The target was a sensor histidine kinase from a two-component system in Bacteroidota, or possibly one domain of that protein. The site of interest on it was a surface of loops and helices where nonpolar side chains lay among charged ones. The binder was a nanobody, and residues are numbered sequentially along each chain, not by an antibody scheme.

Target sequence: MEEKTYPSILIAEDVESNFLYLKAVLSKLNATIYWAKNGIEAVEICENNSIDLVFMDLQMPEMNGYEATEILKKKFPMLPIVAQTAFAMSDDREKALDAGCDDYLAKPIKSKDLLSVVEKFIKL

Starting nanobody: QLQLVESGGGLVQAGGSMRLSCAASGTSSLRYGGWHRQAPGKQRELVAKIMSSVTSYDDSVKGRFTISRDNTKNTVYLQMNSLKVEDTAVYYCAATSMHSPSLAYWGQGTQVTVSS

In silico complex, binder last:
């Protein structure tokens, strides 16, 4: 079996334009980018692929990001999950950390901040 | 593949200190490390984890336990201070590798017993 040489990053984001922006920023990295449109897809992708880092929008439809984070942390307790949070820094940050997220990025997500957070969890 | 071997457990008086070590070996480098514990009749719970430059702790051990790593020895440590009887459990090292970053490898566990 061939060994994986590039990290795999999952972006859980229900809005395509937001996903495409994040993918474009991360295109500077040698990484495989996966897209989940909801929490159910995020869980399925992590179950079927070797994912190194998850960016989780906590406000997704169907299965929201909080629910998906709880499921993923139970199944993959060492998988880093970085929350994408909407605005109110203290309340949203505390909720993300309580759900098991390992870090957070406040929207709107700047390219510099996204790349900086990737470096915390992945050495490229 | 990673193999994990815990050491440093044993019997300690309440209020005392103990340091656990988890040596990783195998065909891949350790990427993330962590410690879980399981008290008799309870489910295994996360105690602490270390991911590159990020550490996190269960609320019950914050301020008392410190996780660290020595990359030159491929080893993860858990320094446990101000131990309580409630900390009595089997402590398991968990780690991921560069090749399988979402898959946790587990050690065999080391008993920590805190007596009053």
């Amino acid at each position: 079996m061939e060994e994986k040489t590039y990290p795999s990053i999952l972006i859980a984001e229900d809005v395509e334009s937001n996903f495409l922006y994040l993918k474009a920023v991360l295109s500077k990295l040698n990484a495989t980018i996966y897209w989940a449109k909801n929490g159910i897809e995020a869980v399925e992708i992590c179950e079927n692929n070797s994912i190194d880092l998850v960016f989780m929008d906590l406000q997704m439809p169907e299965m929201n990001g909080y629910e998906a984070t709880e499921i993923l942390k139970k199944k993959f307790p060492m998988l880093p999950i970085v929350a994408q949070t909407a605005f109110a820094m203290s309340d949203d940050r505390e909720k993300a950390l309580d759900a098991g997220c390992d870090d957070y990025l406040a929207k709107p997500i700047k390219s510099k901040d996204l790349l900086s957070v990737v470096e915390k969890f992945i050495k490229l | 593949q990673l193999q994990l071997v815990e050491s440093g457990g044993g019997l300690v008086q309440a209020g005392g200190s103990m340091r656990l070590s988890c040596a990783a070996s195998g065909t891949s480098s350790l990427r993330y490390g962590g410690w879980h514990r399981q008290a008799p009749g309870k489910q295994r719970e996360l105690v602490a984890k270390i991911m590159s430059s990020v550490t996190s702790y269960d609320d019950s051990v914050k301020g008392r336990f410190t996780i660290s790593r020595d990359n030159t020895k491929n080893t993860v440590y858990l320094q446990m201070n101000s131990l309580k009887v409630e900390d009595t459990a089997v402590y398991y090292c968990a780690a991921t590798s560069m090749h399988s970053p979402s898959l946790a490898y587990w050690g065999q566990g080391t008993q920590v017993t805190v007596s009053s």

In the starting model, the binder's three CDR loops covered the target's nonpolar Met78, Pro80 and Phe121, while binder residues Arg31 and Lys49 formed salt bridges to the target's Asp52 and Asp102. All structures and effects described here came from computation, not from experiment. Each variant was built on the running best, initially the starting nanobody, and compared with it.

The first variant was Y32F/K49W. Binder Tyr32, in CDR1, had rested against the target's Pro80 and hydrogen-bonded to its Phe121 backbone. Binder Lys49, in CDR2, had paired with the target's Asp102 and hydrogen-bonded to its Pro77 backbone, near the like charge of its Lys73. The prediction suggested that Y32F/K49W left affinity lower. The variant could not be placed reliably on the target. Losing a hydroxyl, losing a charge or adding bulk could each have been responsible.

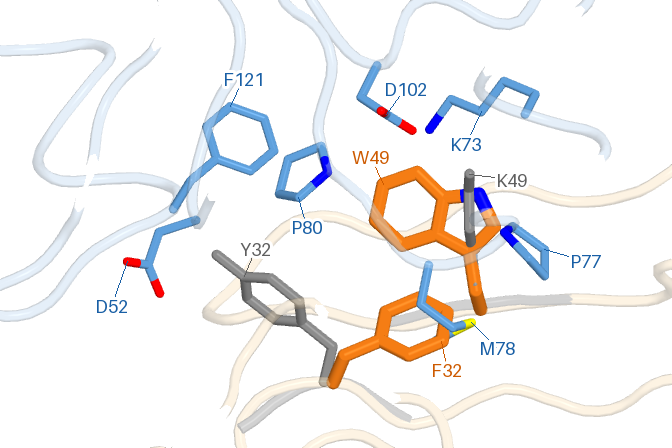
Y32F/K49W is overlaid on the earlier pose near target Pro77, Pro80, Asp102 and Phe121, with old side chains gray, new ones orange and target residues blue. Each close-up shows one of several predicted models, with close polar atoms joined by dashes; the text counts only contacts that most of the models share.

M51L/S52D altered two neighbors in CDR2. Met51 had lain against the target's Pro80, Asp102 and Phe121, while Ser52 had only grazed its Lys120, Phe121 and Lys123. The computed verdict was that binding worsened. No dependable arrangement of the complex emerged, so the effects of a branched side chain and a new negative charge could not be separated.

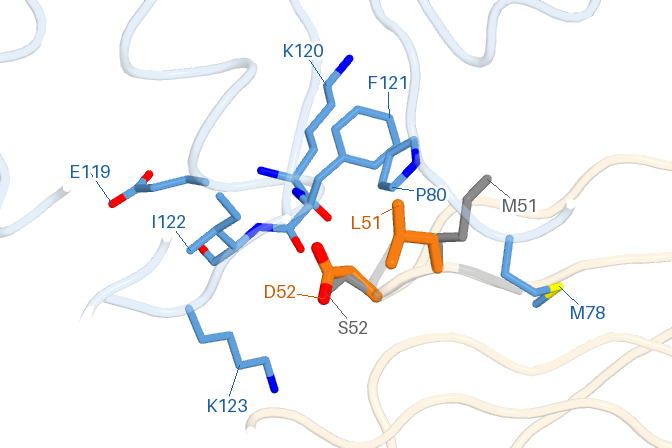
M51L/S52D is overlaid on the earlier pose near target Pro80, Lys120, Phe121 and Lys123.

M51L was then made alone, replacing the same methionine over the target's Pro80, Asp102 and Phe121. This variant was predicted to bind less tightly than the running best, and its contacts were uncertain. Leucine is nonpolar like methionine, but shorter and less flexible, and it may have fitted less well in this version of the binder.

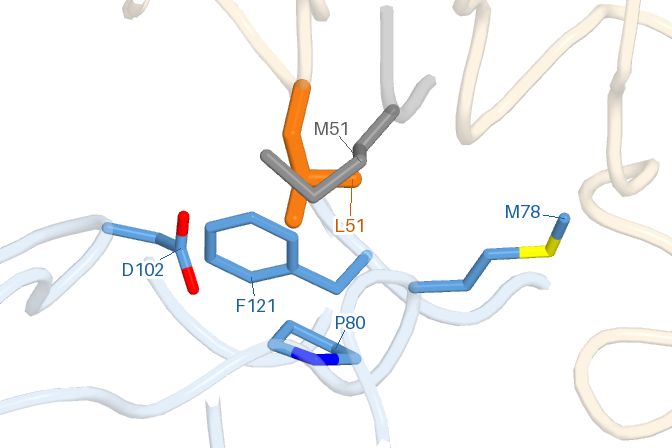
M51L is shown with target Met78, Pro80, Asp102 and Phe121.

R31Y/M51L combined that leucine with a tyrosine in CDR1, where Arg31 had formed the salt bridge to the target's Asp52. In the model, the pair made the binder less sticky toward the target. Its position was unresolved. Tyrosine cannot supply arginine's positive charge, which was a plausible cost, although the leucine had already been unfavorable alone.

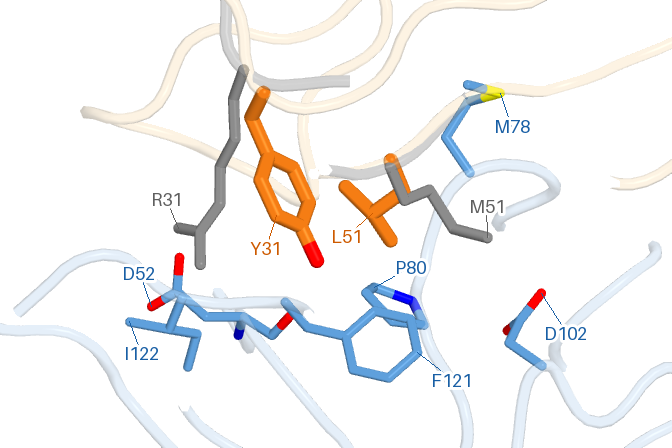
R31Y/M51L is overlaid on the earlier pose near target Asp52, Pro80 and Phe121.

T96W replaced a CDR3 threonine that had sat against the target's Met78. It rendered the binder less potent in predicted binding, with no trustworthy placement. Tryptophan can pack well against methionine, but it needs far more room than threonine, and that room may have been lacking.

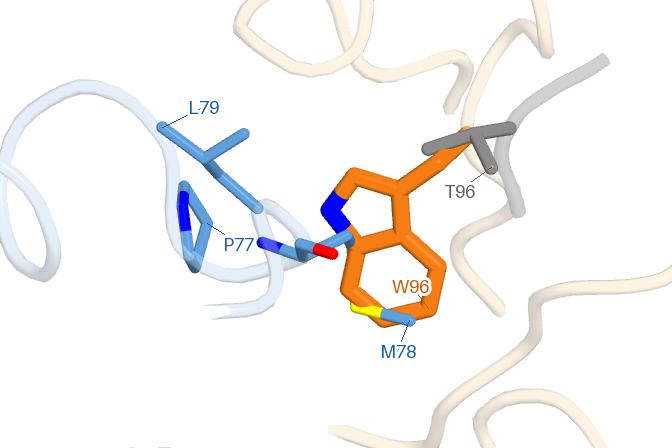
T96W is overlaid on the earlier pose near target Pro77, Met78 and Leu79.

K49L/S100L introduced two leucines. One replaced the lysine that bonded to the target's Asp102 and Pro77, and the other a CDR3 serine that just brushed the target's Ser50. The computed effect on binding was negative, and no new contacts could be assigned. Both variants lacking Lys49 had now lost ground, hinting that its polar bonds outweighed repulsion from the target's Lys73, but each had carried a second substitution.

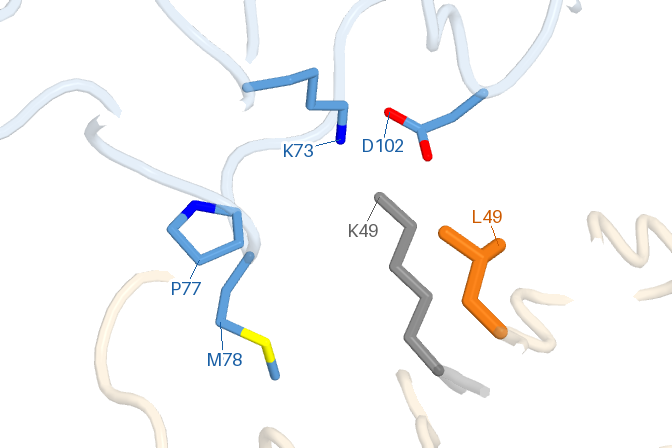
K49L is shown with target Lys73, Pro77, Met78 and Asp102.

L103Y changed a CDR3 leucine that had made no consistent contact with the target. It appeared to leave predicted affinity higher, and the variant became the running best. The tyrosine made no consistent contact either, but the neighboring binder residue Ser102 now lay against the target's Phe76. The benefit may therefore have been indirect, since a side chain outside the interface can influence how its loop is presented.

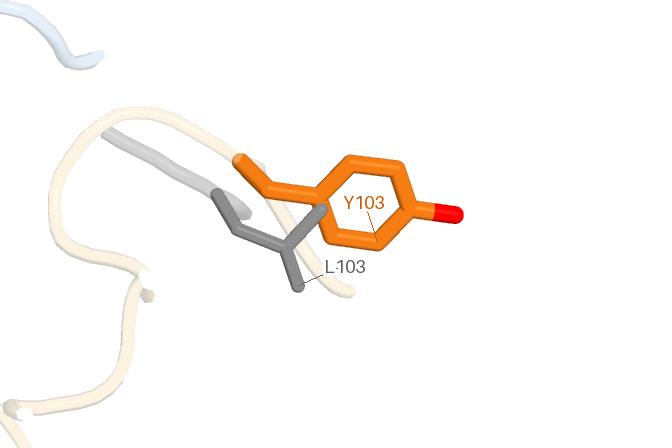
L103Y is shown with no target residue close enough to be drawn.

With Tyr103 carried forward, M51L was tried again. In this design the methionine had touched the target's Pro80 and Phe121. The modelled verdict was weaker binding, without a reliable picture of the complex. Whatever Tyr103 had done for CDR3, it apparently had not helped CDR2 accommodate leucine.

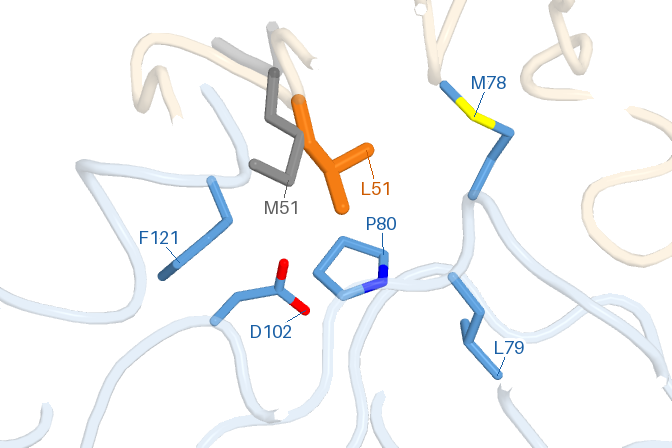
M51L is overlaid on the earlier pose near target Met78, Pro80 and Phe121.

R31Y came next by itself, replacing the arginine paired with the target's Asp52. The variant was predicted to bind far less tightly than the running best and could not be positioned with confidence. Because the substitution stood alone, this was cleaner evidence that Arg31 mattered, most likely through a salt bridge that a neutral aromatic ring could not replace.

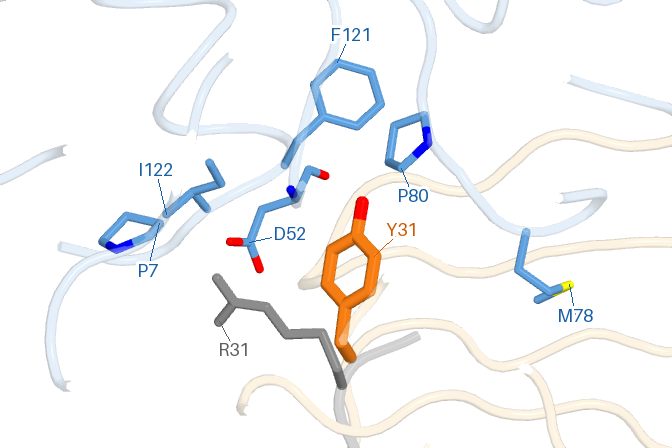
R31Y is overlaid on the earlier pose near target Pro7, Asp52 and Pro80.

S56K lengthened a CDR2 serine that had scarcely reached the target's Asp102. In the model it made the binder stickier, and it joined L103Y in the running best. Lys56 formed a salt bridge with that aspartate and hydrogen bonds to the backbone of the target's Gly100 and Cys101. Lysine's length probably delivered a positive charge to oxygens that serine was too short to engage.

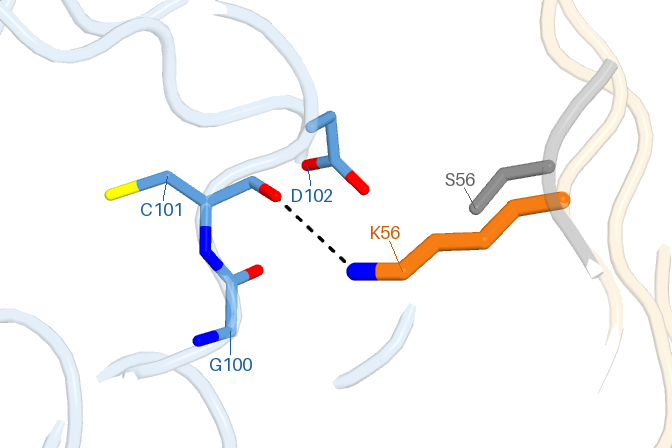
S56K is shown with target Gly100, Cys101 and Asp102.

S53W replaced a CDR2 serine that had made two hydrogen bonds to the backbone of the target's Lys120, one of them from its own backbone. It rendered the binder much less potent in predicted binding. No credible placement was found. The broad, rigid ring may have obstructed the close approach that two backbones need in order to bond.

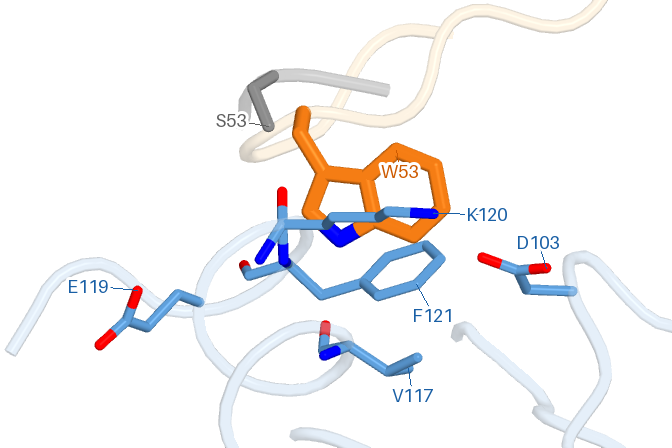
S53W is overlaid on the earlier pose near target Val117, Glu119, Lys120 and Phe121.

S53R put arginine in place of the same serine, bonded to the target's Lys120. The computed effect on binding was about neutral, and the running best kept serine. Arg53 preserved the bond between backbones, lay against Lys120 and gained a salt bridge to the target's Glu119, but lost the second hydrogen bond. These changes may have roughly cancelled. Size alone thus seemed not to explain the tryptophan result, since a long but flexible side chain was tolerated.

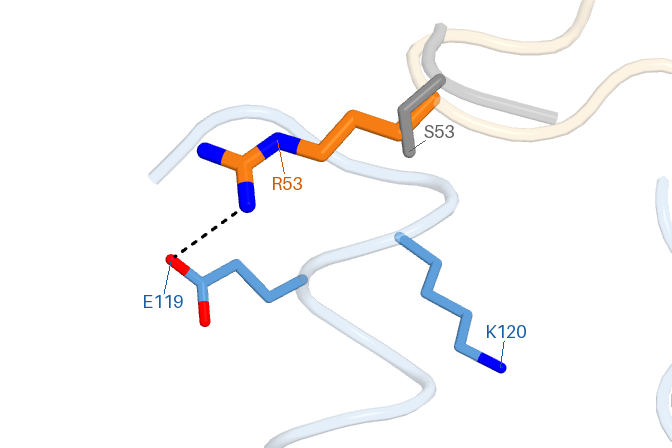
S53R is shown with target Glu119 and Lys120.

S52T added a methyl group to the adjacent CDR2 serine, which by now rested on the target's Phe121. Predicted affinity appeared lower, and the substitution was dropped. Thr52 touched the target's Lys120, Phe121 and Lys123 and hydrogen-bonded to the Phe121 backbone. These contacts did not explain the loss, a reminder that touching more of a target need not improve a design.

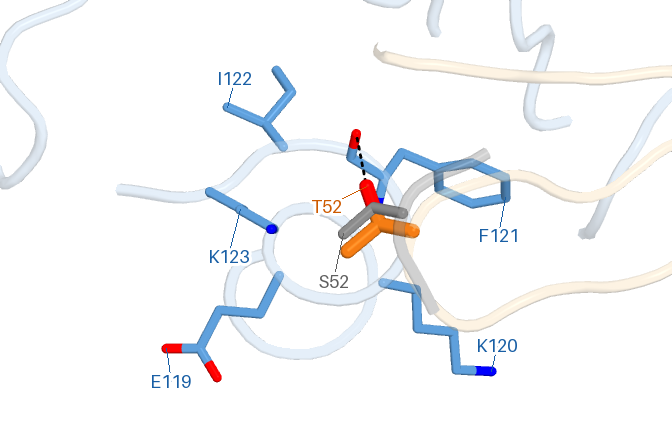
S52T is shown with target Lys120, Phe121 and Lys123.

A94Q replaced an alanine at the start of CDR3 that had nestled against the target's Met78. The computed verdict was that binding worsened greatly, and the geometry of the complex was left uncertain. Glutamine is longer and polar, so it may have crowded the methionine or buried an amide without a partner. As with T96W, enlarging a small residue facing Met78 had fared badly.

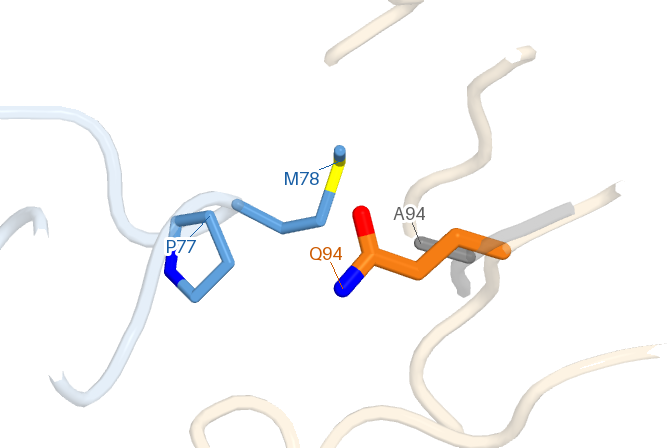
A94Q is shown with target Pro77 and Met78.

M51L/H99R changed CDR2 and CDR3 together. Met51 had covered the target's Pro80, Asp102 and Phe121, while His99 had only skimmed its Glu3 and Ser50. This variant was predicted to bind more tightly than the running best and took its place. Arg99 formed a salt bridge with the target's Glu2, and Leu51 kept methionine's partners while adding the target's Met78. Binder Lys56, however, lost its salt bridge and hydrogen bonds. Since M51L alone had twice been unfavorable, arginine was the likelier source of the gain. Yet H99R was never tested alone, and leucine may have behaved differently with Lys56 and Arg99 present.

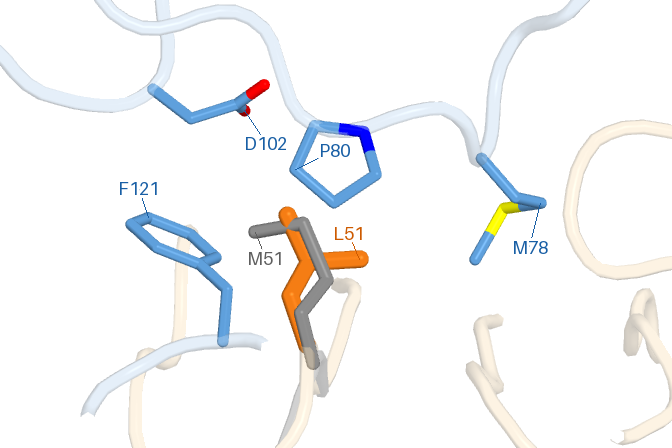
M51L is shown among target Met78, Pro80, Asp102 and Phe121.

R99F exchanged the new CDR3 arginine, paired with the target's Glu2, for phenylalanine. The modelled effect on binding was strongly negative, and no reliable contacts could be read. A nonpolar ring was probably a poor partner for the target's acidic amino terminus, which supported a role for the positive charge.

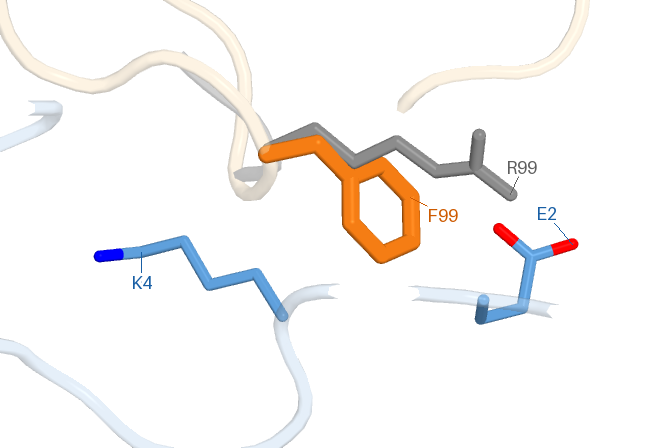
R99F is overlaid on the earlier pose near target Glu2 and Lys4.

P101L/S102G altered consecutive CDR3 residues. Pro101 had leaned on the target's Ser50 and Asp52, and Ser102 on its Phe76 and Leu79. The pair appeared to leave predicted affinity far lower, with no dependable placement, and was not kept. Proline restricts a backbone whereas glycine frees it, so both substitutions may have loosened the loop as well as disturbing its packing. Neither could be blamed individually.

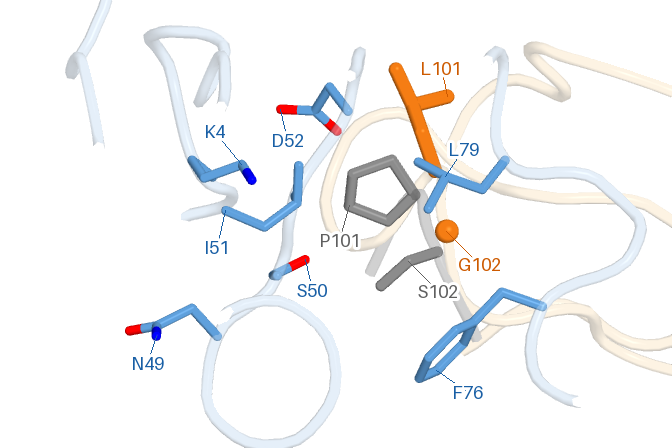
P101L/S102G is shown with target Ser50, Asp52, Phe76 and Leu79.

The best design overall carried M51L/S56K/H99R/L103Y. Its predicted binding was far better than that of the starting nanobody, although confidence in the modelled interface was only moderate.

Final nanobody: QLQLVESGGGLVQAGGSMRLSCAASGTSSLRYGGWHRQAPGKQRELVAKILSSVTKYDDSVKGRFTISRDNTKNTVYLQMNSLKVEDTAVYYCAATSMRSPSYAYWGQGTQVTVSS

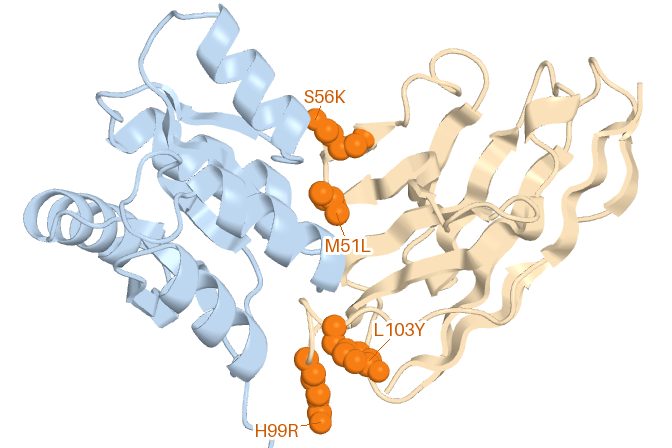
The whole final complex is shown with the target pale blue, the binder pale orange and the side chains of M51L/S56K/H99R/L103Y as orange spheres.

Taken together, the predictions favored a binder that covered the target's Met78, Pro80 and Phe121 closely and offered positive charges to the surrounding acidic residues. The clearest cases were binder Arg31 facing target Asp52 and binder Arg99 facing target Glu2. Lys49, facing target Asp102, seemed worth keeping, though it was never changed alone. Lys56 helped when introduced, but its contacts did not persist in the final model.

Over the nonpolar patch, the favored binder kept Tyr32 and a nonpolar side chain at position 51, where leucine came out ahead only alongside Lys56 and Arg99. It kept the small Ala94 and Thr96 against target Met78, and Ser52, Ser53 and the untested Val54 along target Lys120 and Phe121, with arginine tolerated at 53. In CDR3, the predictions favored retaining Pro101 with Ser102 and placing tyrosine at 103, perhaps to support the loop. They argued against aromatic replacements for Arg31 or Arg99, threonine at 52, tryptophan at 53 or 96, glutamine at 94, and the leucine and glycine pair at 101 and 102.